Researcher: This site on RtxC, a protein-lysine myristoyltransferase from Kingella kingae, mixes greasy side chains with amides and exposed loop backbone. A binder has to cover the former without leaving the latter short of hydrogen bonds.

The target is: MDKFSELGSIAWLWTNSELHQNWPLSLFSTNVIPAIETQQYVLLVRDGMPIAYCSWARLNLETEVKYINDVTSLKLEDWQSGDRYWFIDWIAPFGDSYLLTKHMRKLFSDGLFRAIRVDAGSPNGKISEFYGRNVDAKLAMQSFEQYQKELMNALSQQDNFIISTSK

The starting nanobody is: QVQLVESGGGLVQPGGSLRLSCVASGFTFGTDVNDVMGWFRQAPGKEREGLSRIWLGFENVTSYSDSVKGRFTISRDNAKNTVYLQMNSLKPEDTAVYYCARRGSNLSRPPTWSYWGQGTQVTVSS

Folding the sequences together gives this model.
Amino acid sequence: MDKFSELGSIAWLWTNSELHQNWPLSLFSTNVIPAIETQQYVLLVRDGMPIAYCSWARLNLETEVKYINDVTSLKLEDWQSGDRYWFIDWIAPFGDSYLLTKHMRKLFSDGLFRAIRVDAGSPNGKISEFYGRNVDAKLAMQSFEQYQKELMNALSQQDNFIISTSK
Amino acid sequence: QVQLVESGGGLVQPGGSLRLSCVASGFTFGTDVNDVMGWFRQAPGKEREGLSRIWLGFENVTSYSDSVKGRFTISRDNAKNTVYLQMNSLKPEDTAVYYCARRGSNLSRPPTWSYWGQGTQVTVSS
Repeated sequence: MDKFSELGSIAWLWTNSELHQNWPLSLFSTNVIPAIETQQYVLLVRDGMPIAYCSWARLNLETEVKYINDVTSLKLEDWQSGDRYWFIDWIAPFGDSYLLTKHMRKLFSDGLFRAIRVDAGSPNGKISEFYGRNVDAKLAMQSFEQYQKELMNALSQQDNFIISTSK
Repeated sequence: QVQLVESGGGLVQPGGSLRLSCVASGFTFGTDVNDVMGWFRQAPGKEREGLSRIWLGFENVTSYSDSVKGRFTISRDNAKNTVYLQMNSLKPEDTAVYYCARRGSNLSRPPTWSYWGQGTQVTVSS
């Protein structure tokens, strides 16, 4: 597979995304190259045109803490650090998000995913939770509650900070 | 525009208590999981030291440096857009200018401690 063609297709989707279109080019490289290298992405195409893209990382707890503190912090090695799945990108700028959702729920039919998601027009970033089509909803919620508790505890256990900052 | 204003500093005897307040404006508390506020201090001739942090998007997620753990408590009141530092069992070595700071939420670049208050003096002496 020609990865430059894949990059071009994903860049097309980024430029048409209200959220992504004003992000620095360096962030495109940081977020997309690892997805291609780990093959942890889906690109949907209709009639030769890219219509949707998502990528995910598999994190351990330590890396989740890093990601929560700085969403730009993940390096290639972090993308396969553990078994806790996070969507990194989700782009469907032409109204095809439902197709991407249907595809992912089938592909990871037993999977649990989280994402840091910001609504258009809102400054708020929240953790959103998703699960595959075979997952019992009650068990999914129990698992997400456990993940949340572990993450909150790990954030609270961070110690020794001396921060020198300037503008 | 984000602004932070500290208050509550002063002179106190060793073993005493003070409560610092940091009133924030220009943003809303409690909704962004990667937005953090913190307390720092700087004594004469020393580096600025981080004391405590609070993650605004989580219920009850805080952390402390070893030097103040167990004596200082960070908390917040979302309705007043205010963060507090309760300082108990104060020691002469706690004498410093205390600063409130914000590490902003950012999806597109590494966050930094970009917003600082003017500071409030705390003096612990007999």

Modeller: Every structure and binding effect here is computed from a predicted interface rather than measured. Numbering runs sequentially along each chain, not by an antibody scheme.

Researcher: Could Trp55Tyr, in CDR2, give the binder a tighter hold?

Modeller: Yes, a tighter hold is predicted, and this mutant becomes the incumbent, the design we build on. Tryptophan hydrogen-bonds to target Asn69 and rests against Leu155 and Gln158. Tyrosine keeps the Asn69 bond and Leu155 contact while also bonding to Gln158. Its hydroxyl can both donate and accept, which may suit these amides. Binder Arg53 also gains a bond to the target's Asn160 backbone.

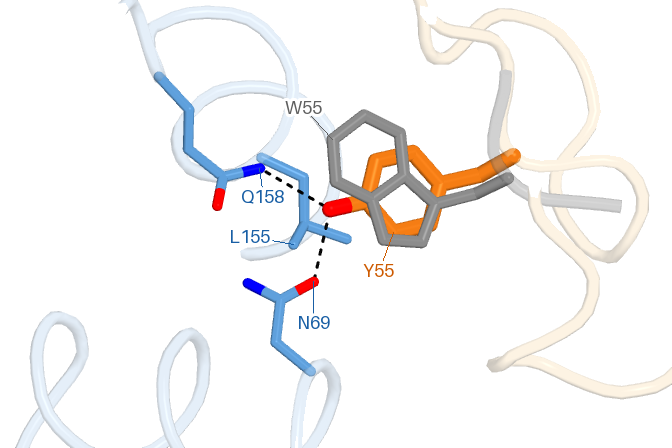
Trp55Tyr beside target Asn69, Leu155 and Gln158, with the old side chain gray, the new one orange and target residues blue. Here and below, any dashes link polar atoms that lie close in one sampled model; the text counts only contacts that most of the models share.

Researcher: Is Ser105Tyr, in CDR3, harmful or helpful?

Modeller: Neither, by the prediction, so serine stays. It hydrogen-bonds to target Asn124, whereas tyrosine lies against Pro123 and Gly125 and bonds to their backbone. Binder Phe58 meanwhile loses contact with target Leu151, so gains and losses may cancel.

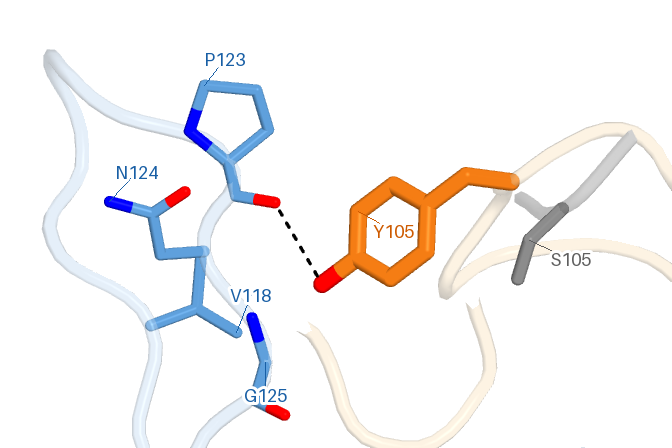
Ser105Tyr with target Pro123, Asn124 and Gly125.

Researcher: How would binding shift if CDR1 took on Asn34Leu?

Modeller: It is predicted to strengthen, and the mutation joins the incumbent. Asparagine only grazes target Ile68, Asn69 and Asn124, while leucine settles against Ile68, Val71 and Ile116. The likely benefit is that a hydrophobic patch now meets hydrocarbon instead of an underused amide.

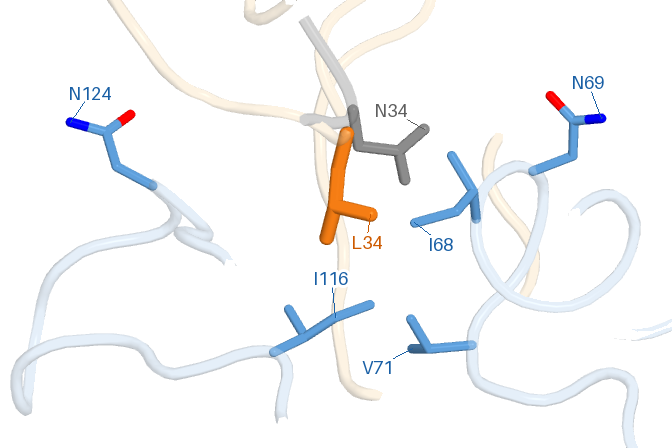
Asn34Leu with target Ile68, Val71 and Ile116.

Researcher: Is Ser108Pro, in CDR3, likely to make the binder stickier?

Modeller: Yes, stickier as modelled, and it is carried forward. Serine touches target Trp23, and proline extends that contact to Pro24, although binder Leu107 lets go of the tryptophan. Proline's nonpolar ring plausibly fits these target rings better, and it may also steady the loop.

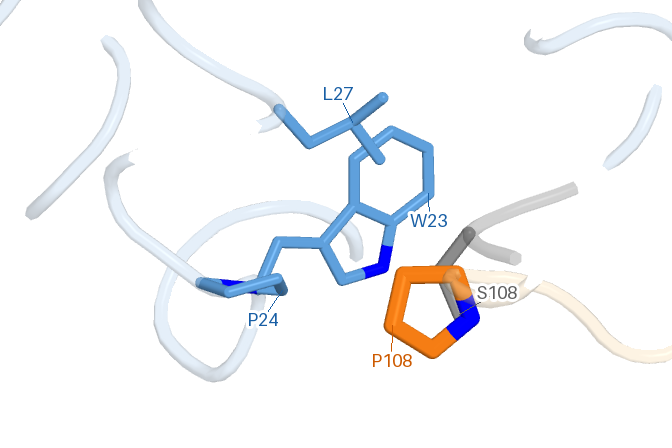
Ser108Pro with target Trp23, Pro24 and Leu27.

Researcher: Tell me whether Trp113Ile, in CDR3, improves affinity.

Modeller: No, predicted affinity drops, and tryptophan stays. Its side chain hydrogen-bonds to the backbone of target Ile162, while its main chain pairs with Ser164. Isoleucine keeps that pairing, extends it to target Ser166 and touches Ile163, but has no side-chain donor. Binder Ser63 also loses its bond to target Gln158. The lost bonds seem to outweigh the additions.

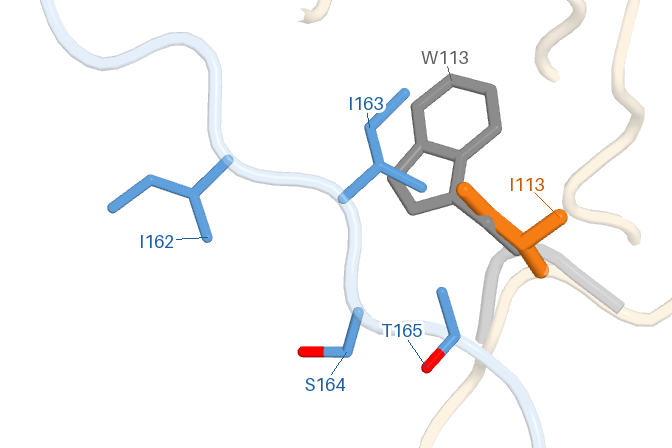
Trp113Ile with target Ile162, Ile163 and Ser164.

Researcher: Does the CDR2 mutant Arg53Thr enhance binding?

Modeller: No, it slightly reduces computed binding and is set aside. Arginine lies along target Gln158 and Phe161 and bonds to the Asn160 backbone. Threonine retains only the Phe161 contact, and binder Tyr55 loses its bond to target Gln158. Arginine's reach may help organize this polar cluster.

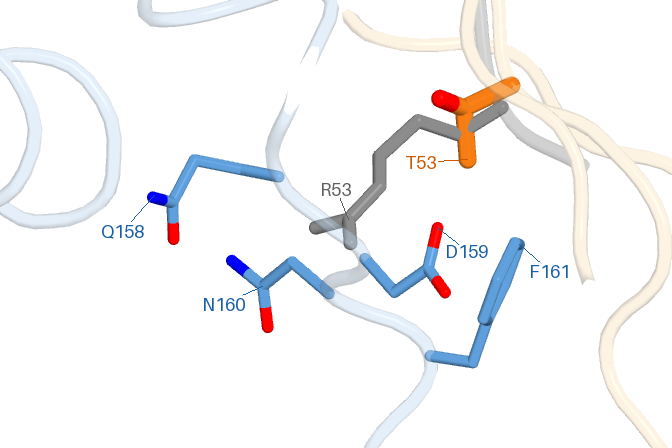
Arg53Thr with target Gln158, Asn160 and Phe161.

Researcher: Could the reversion Tyr55Trp tighten the incumbent's hold?

Modeller: No, the modelled hold is looser, so tyrosine remains. Tryptophan still bonds to target Asn69 and touches Leu155, but meets Gln158 without a hydrogen bond. Binder Arg53 also gives up its contacts with target Gln158 and Asn160. This mirrors the earlier exchange, suggesting that a larger ring cannot replace those polar links.

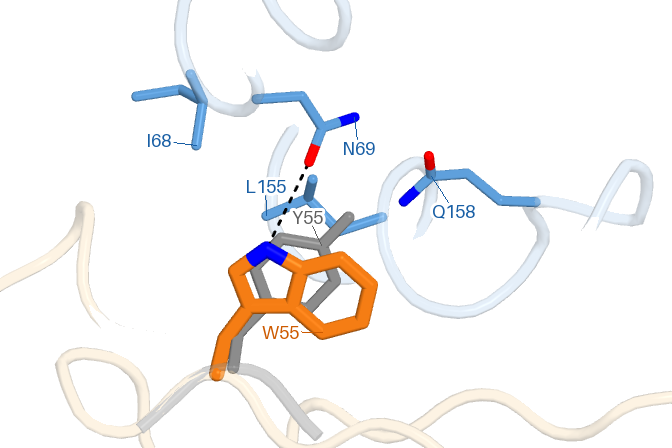
Tyr55Trp with target Asn69, Leu155 and Gln158.

Researcher: Does Arg103Tyr, in CDR3, help or harm?

Modeller: It harms predicted binding, so the incumbent stands. Arginine both presses against target Asn69 and hydrogen-bonds to it, whereas tyrosine only bonds to its backbone. Binder Leu34 and Phe58 also lose contact with target Val71 and Ile68, respectively. A rigid ring may fit here less easily than a flexible chain.

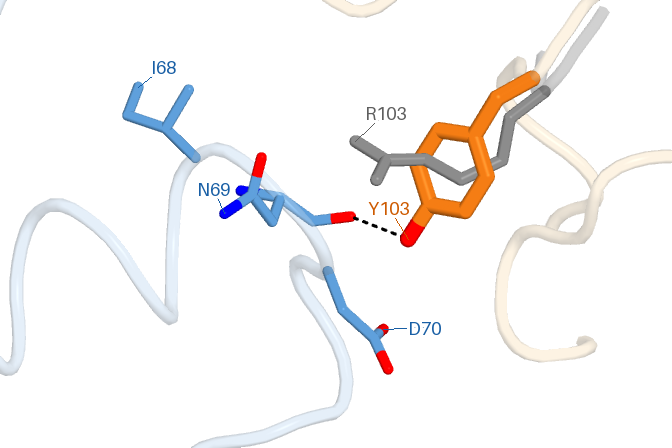
Arg103Tyr with target Ile68, Asn69 and Asp70.

Researcher: How would binding respond to Thr62Gln, in CDR2?

Modeller: No shift is expected, and threonine is kept. It scarcely reaches target Ser156, while the mutant bonds to that residue through its own backbone. The glutamine side chain finds no partner, which may be why it adds little.

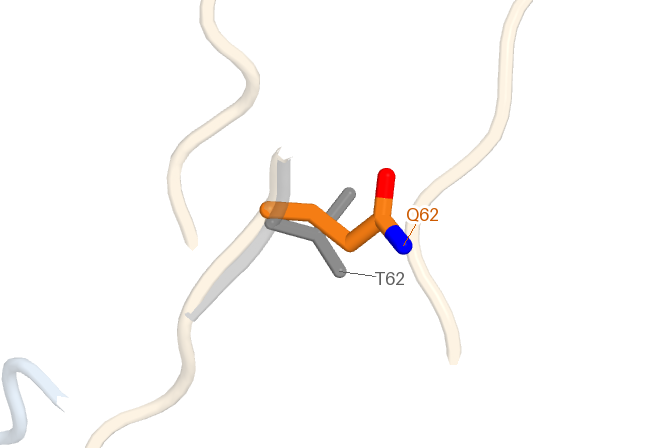
Thr62Gln, with no target residue near enough to draw.

Researcher: Is Pro111His, in CDR3, likely to make it stickier?

Modeller: No, predicted binding is about the same, so proline stays. Proline rests on target Asp70. Histidine keeps that contact, adds a main-chain hydrogen bond to it and reaches target Val71. Elsewhere, contacts are both gained and lost, so a busier local interface need not mean a net benefit.

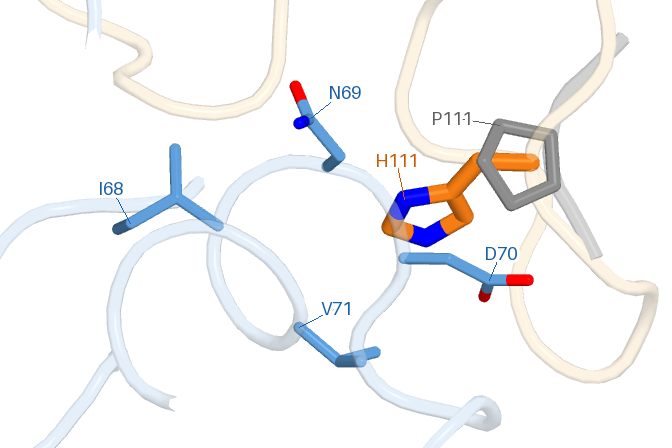
Pro111His with target Asp70 and Val71.

Researcher: Tell me whether affinity improves with Leu107Met, in CDR3.

Modeller: No, computed affinity is steady, and leucine remains. It touches target Val71 and Val118, while methionine touches Val71 and Trp23. That looks like an even trade of hydrophobic partners.

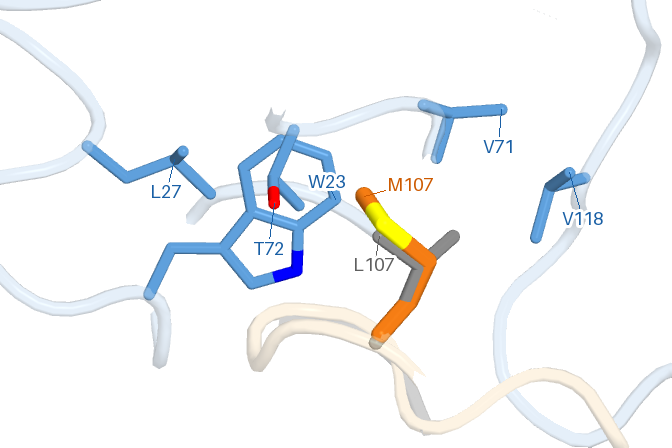
Leu107Met with target Trp23, Val71 and Val118.

Researcher: Does Thr112Asn, in CDR3, enhance binding?

Modeller: No, modelled binding is essentially unaltered, and the incumbent stands. Threonine lies along target Ser164, Thr165 and Ser166, whereas asparagine touches Lys167 instead. This end of the target chain may accommodate more than one arrangement.

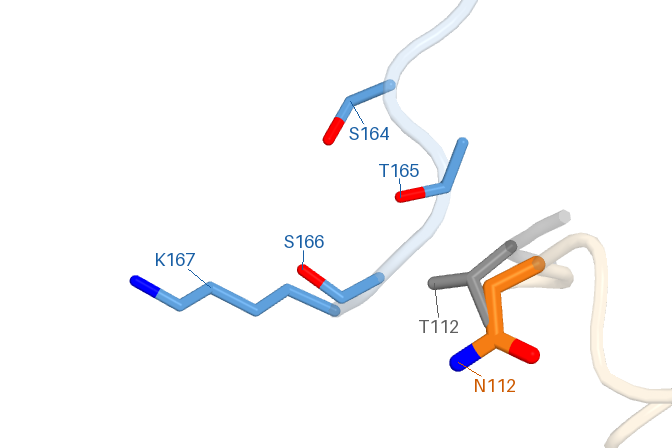
Thr112Asn with target Ser164, Thr165, Ser166 and Lys167.

Researcher: Could Tyr55Met give a tighter hold?

Modeller: No, a looser hold is predicted, so tyrosine is retained. Methionine preserves the contact with target Leu155 but forfeits the hydrogen bonds to Asn69 and Gln158. Taken with tryptophan, this suggests that the position rewards bridging those amides, beyond simply covering the leucine.

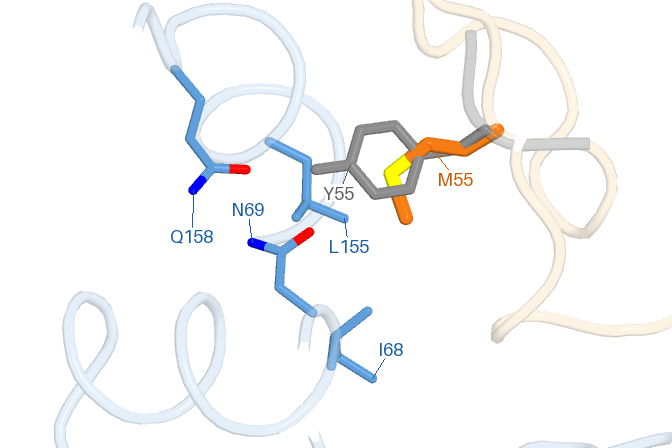
Tyr55Met with target Asn69, Leu155 and Gln158.

Researcher: Is Thr112Ile harmful or helpful?

Modeller: Neither, as computed, so threonine stays. Isoleucine, also branched near the backbone, lies along the same target residues, Ser164 through Ser166. Threonine's hydroxyl therefore seems dispensable.

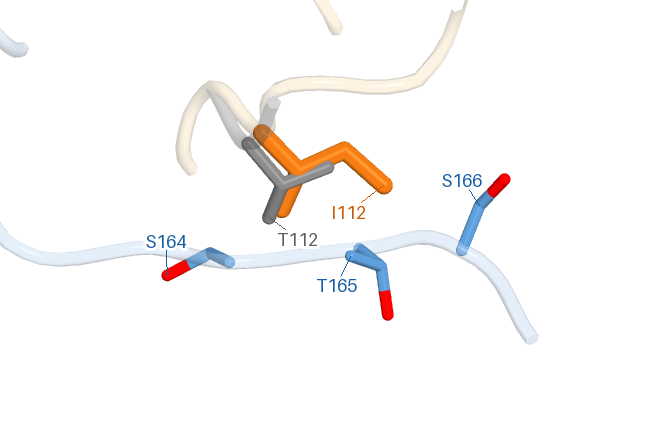
Thr112Ile with target Ser164, Thr165 and Ser166.

Researcher: Which design comes out best overall?

Modeller: Asn34Leu/Trp55Tyr/Ser108Pro, which is predicted to bind far better than the start and has a confidently modelled interface.

Its sequence is: QVQLVESGGGLVQPGGSLRLSCVASGFTFGTDVLDVMGWFRQAPGKEREGLSRIYLGFENVTSYSDSVKGRFTISRDNAKNTVYLQMNSLKPEDTAVYYCARRGSNLPRPPTWSYWGQGTQVTVSS

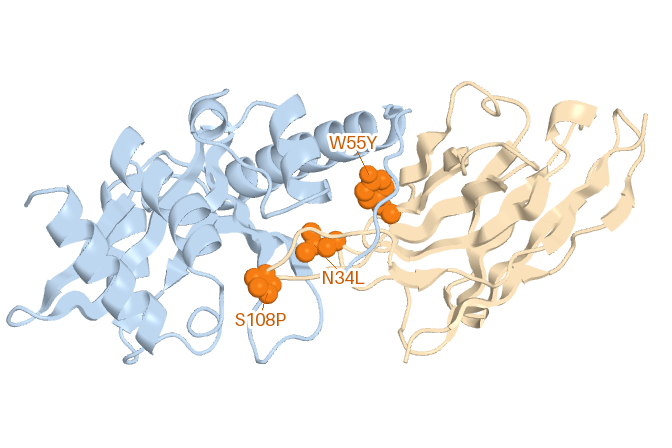
The final complex, with the target pale blue, the binder pale orange and the Asn34Leu/Trp55Tyr/Ser108Pro side chains as orange spheres.

Researcher: What does this target want from a binder?

Modeller: The predictions favor nonpolar side chains on its greasy patches: leucine at binder position 34 against target Val71 and Ile116, and proline at 108 against target Trp23 and Pro24. Binder Phe58 and Val61 cover target Met152 and Leu155, though no mutant tests them.

At the polar contacts, they favor side chains that reach a hydrogen-bond partner. Binder Tyr55 bridges target Asn69 and Gln158, and binder Arg103 also engages that asparagine. Binder Trp113 and, with a smaller effect, Arg53 bond to the target backbone at Ile162 and Asn160, respectively.

They argue against trading those bonds for bulk or grease, or putting tyrosine at 103. Binder positions 62, 105, 107, 111 and 112 tolerate the mutations tried without benefiting, so extra contacts alone are a poor reason to keep a change.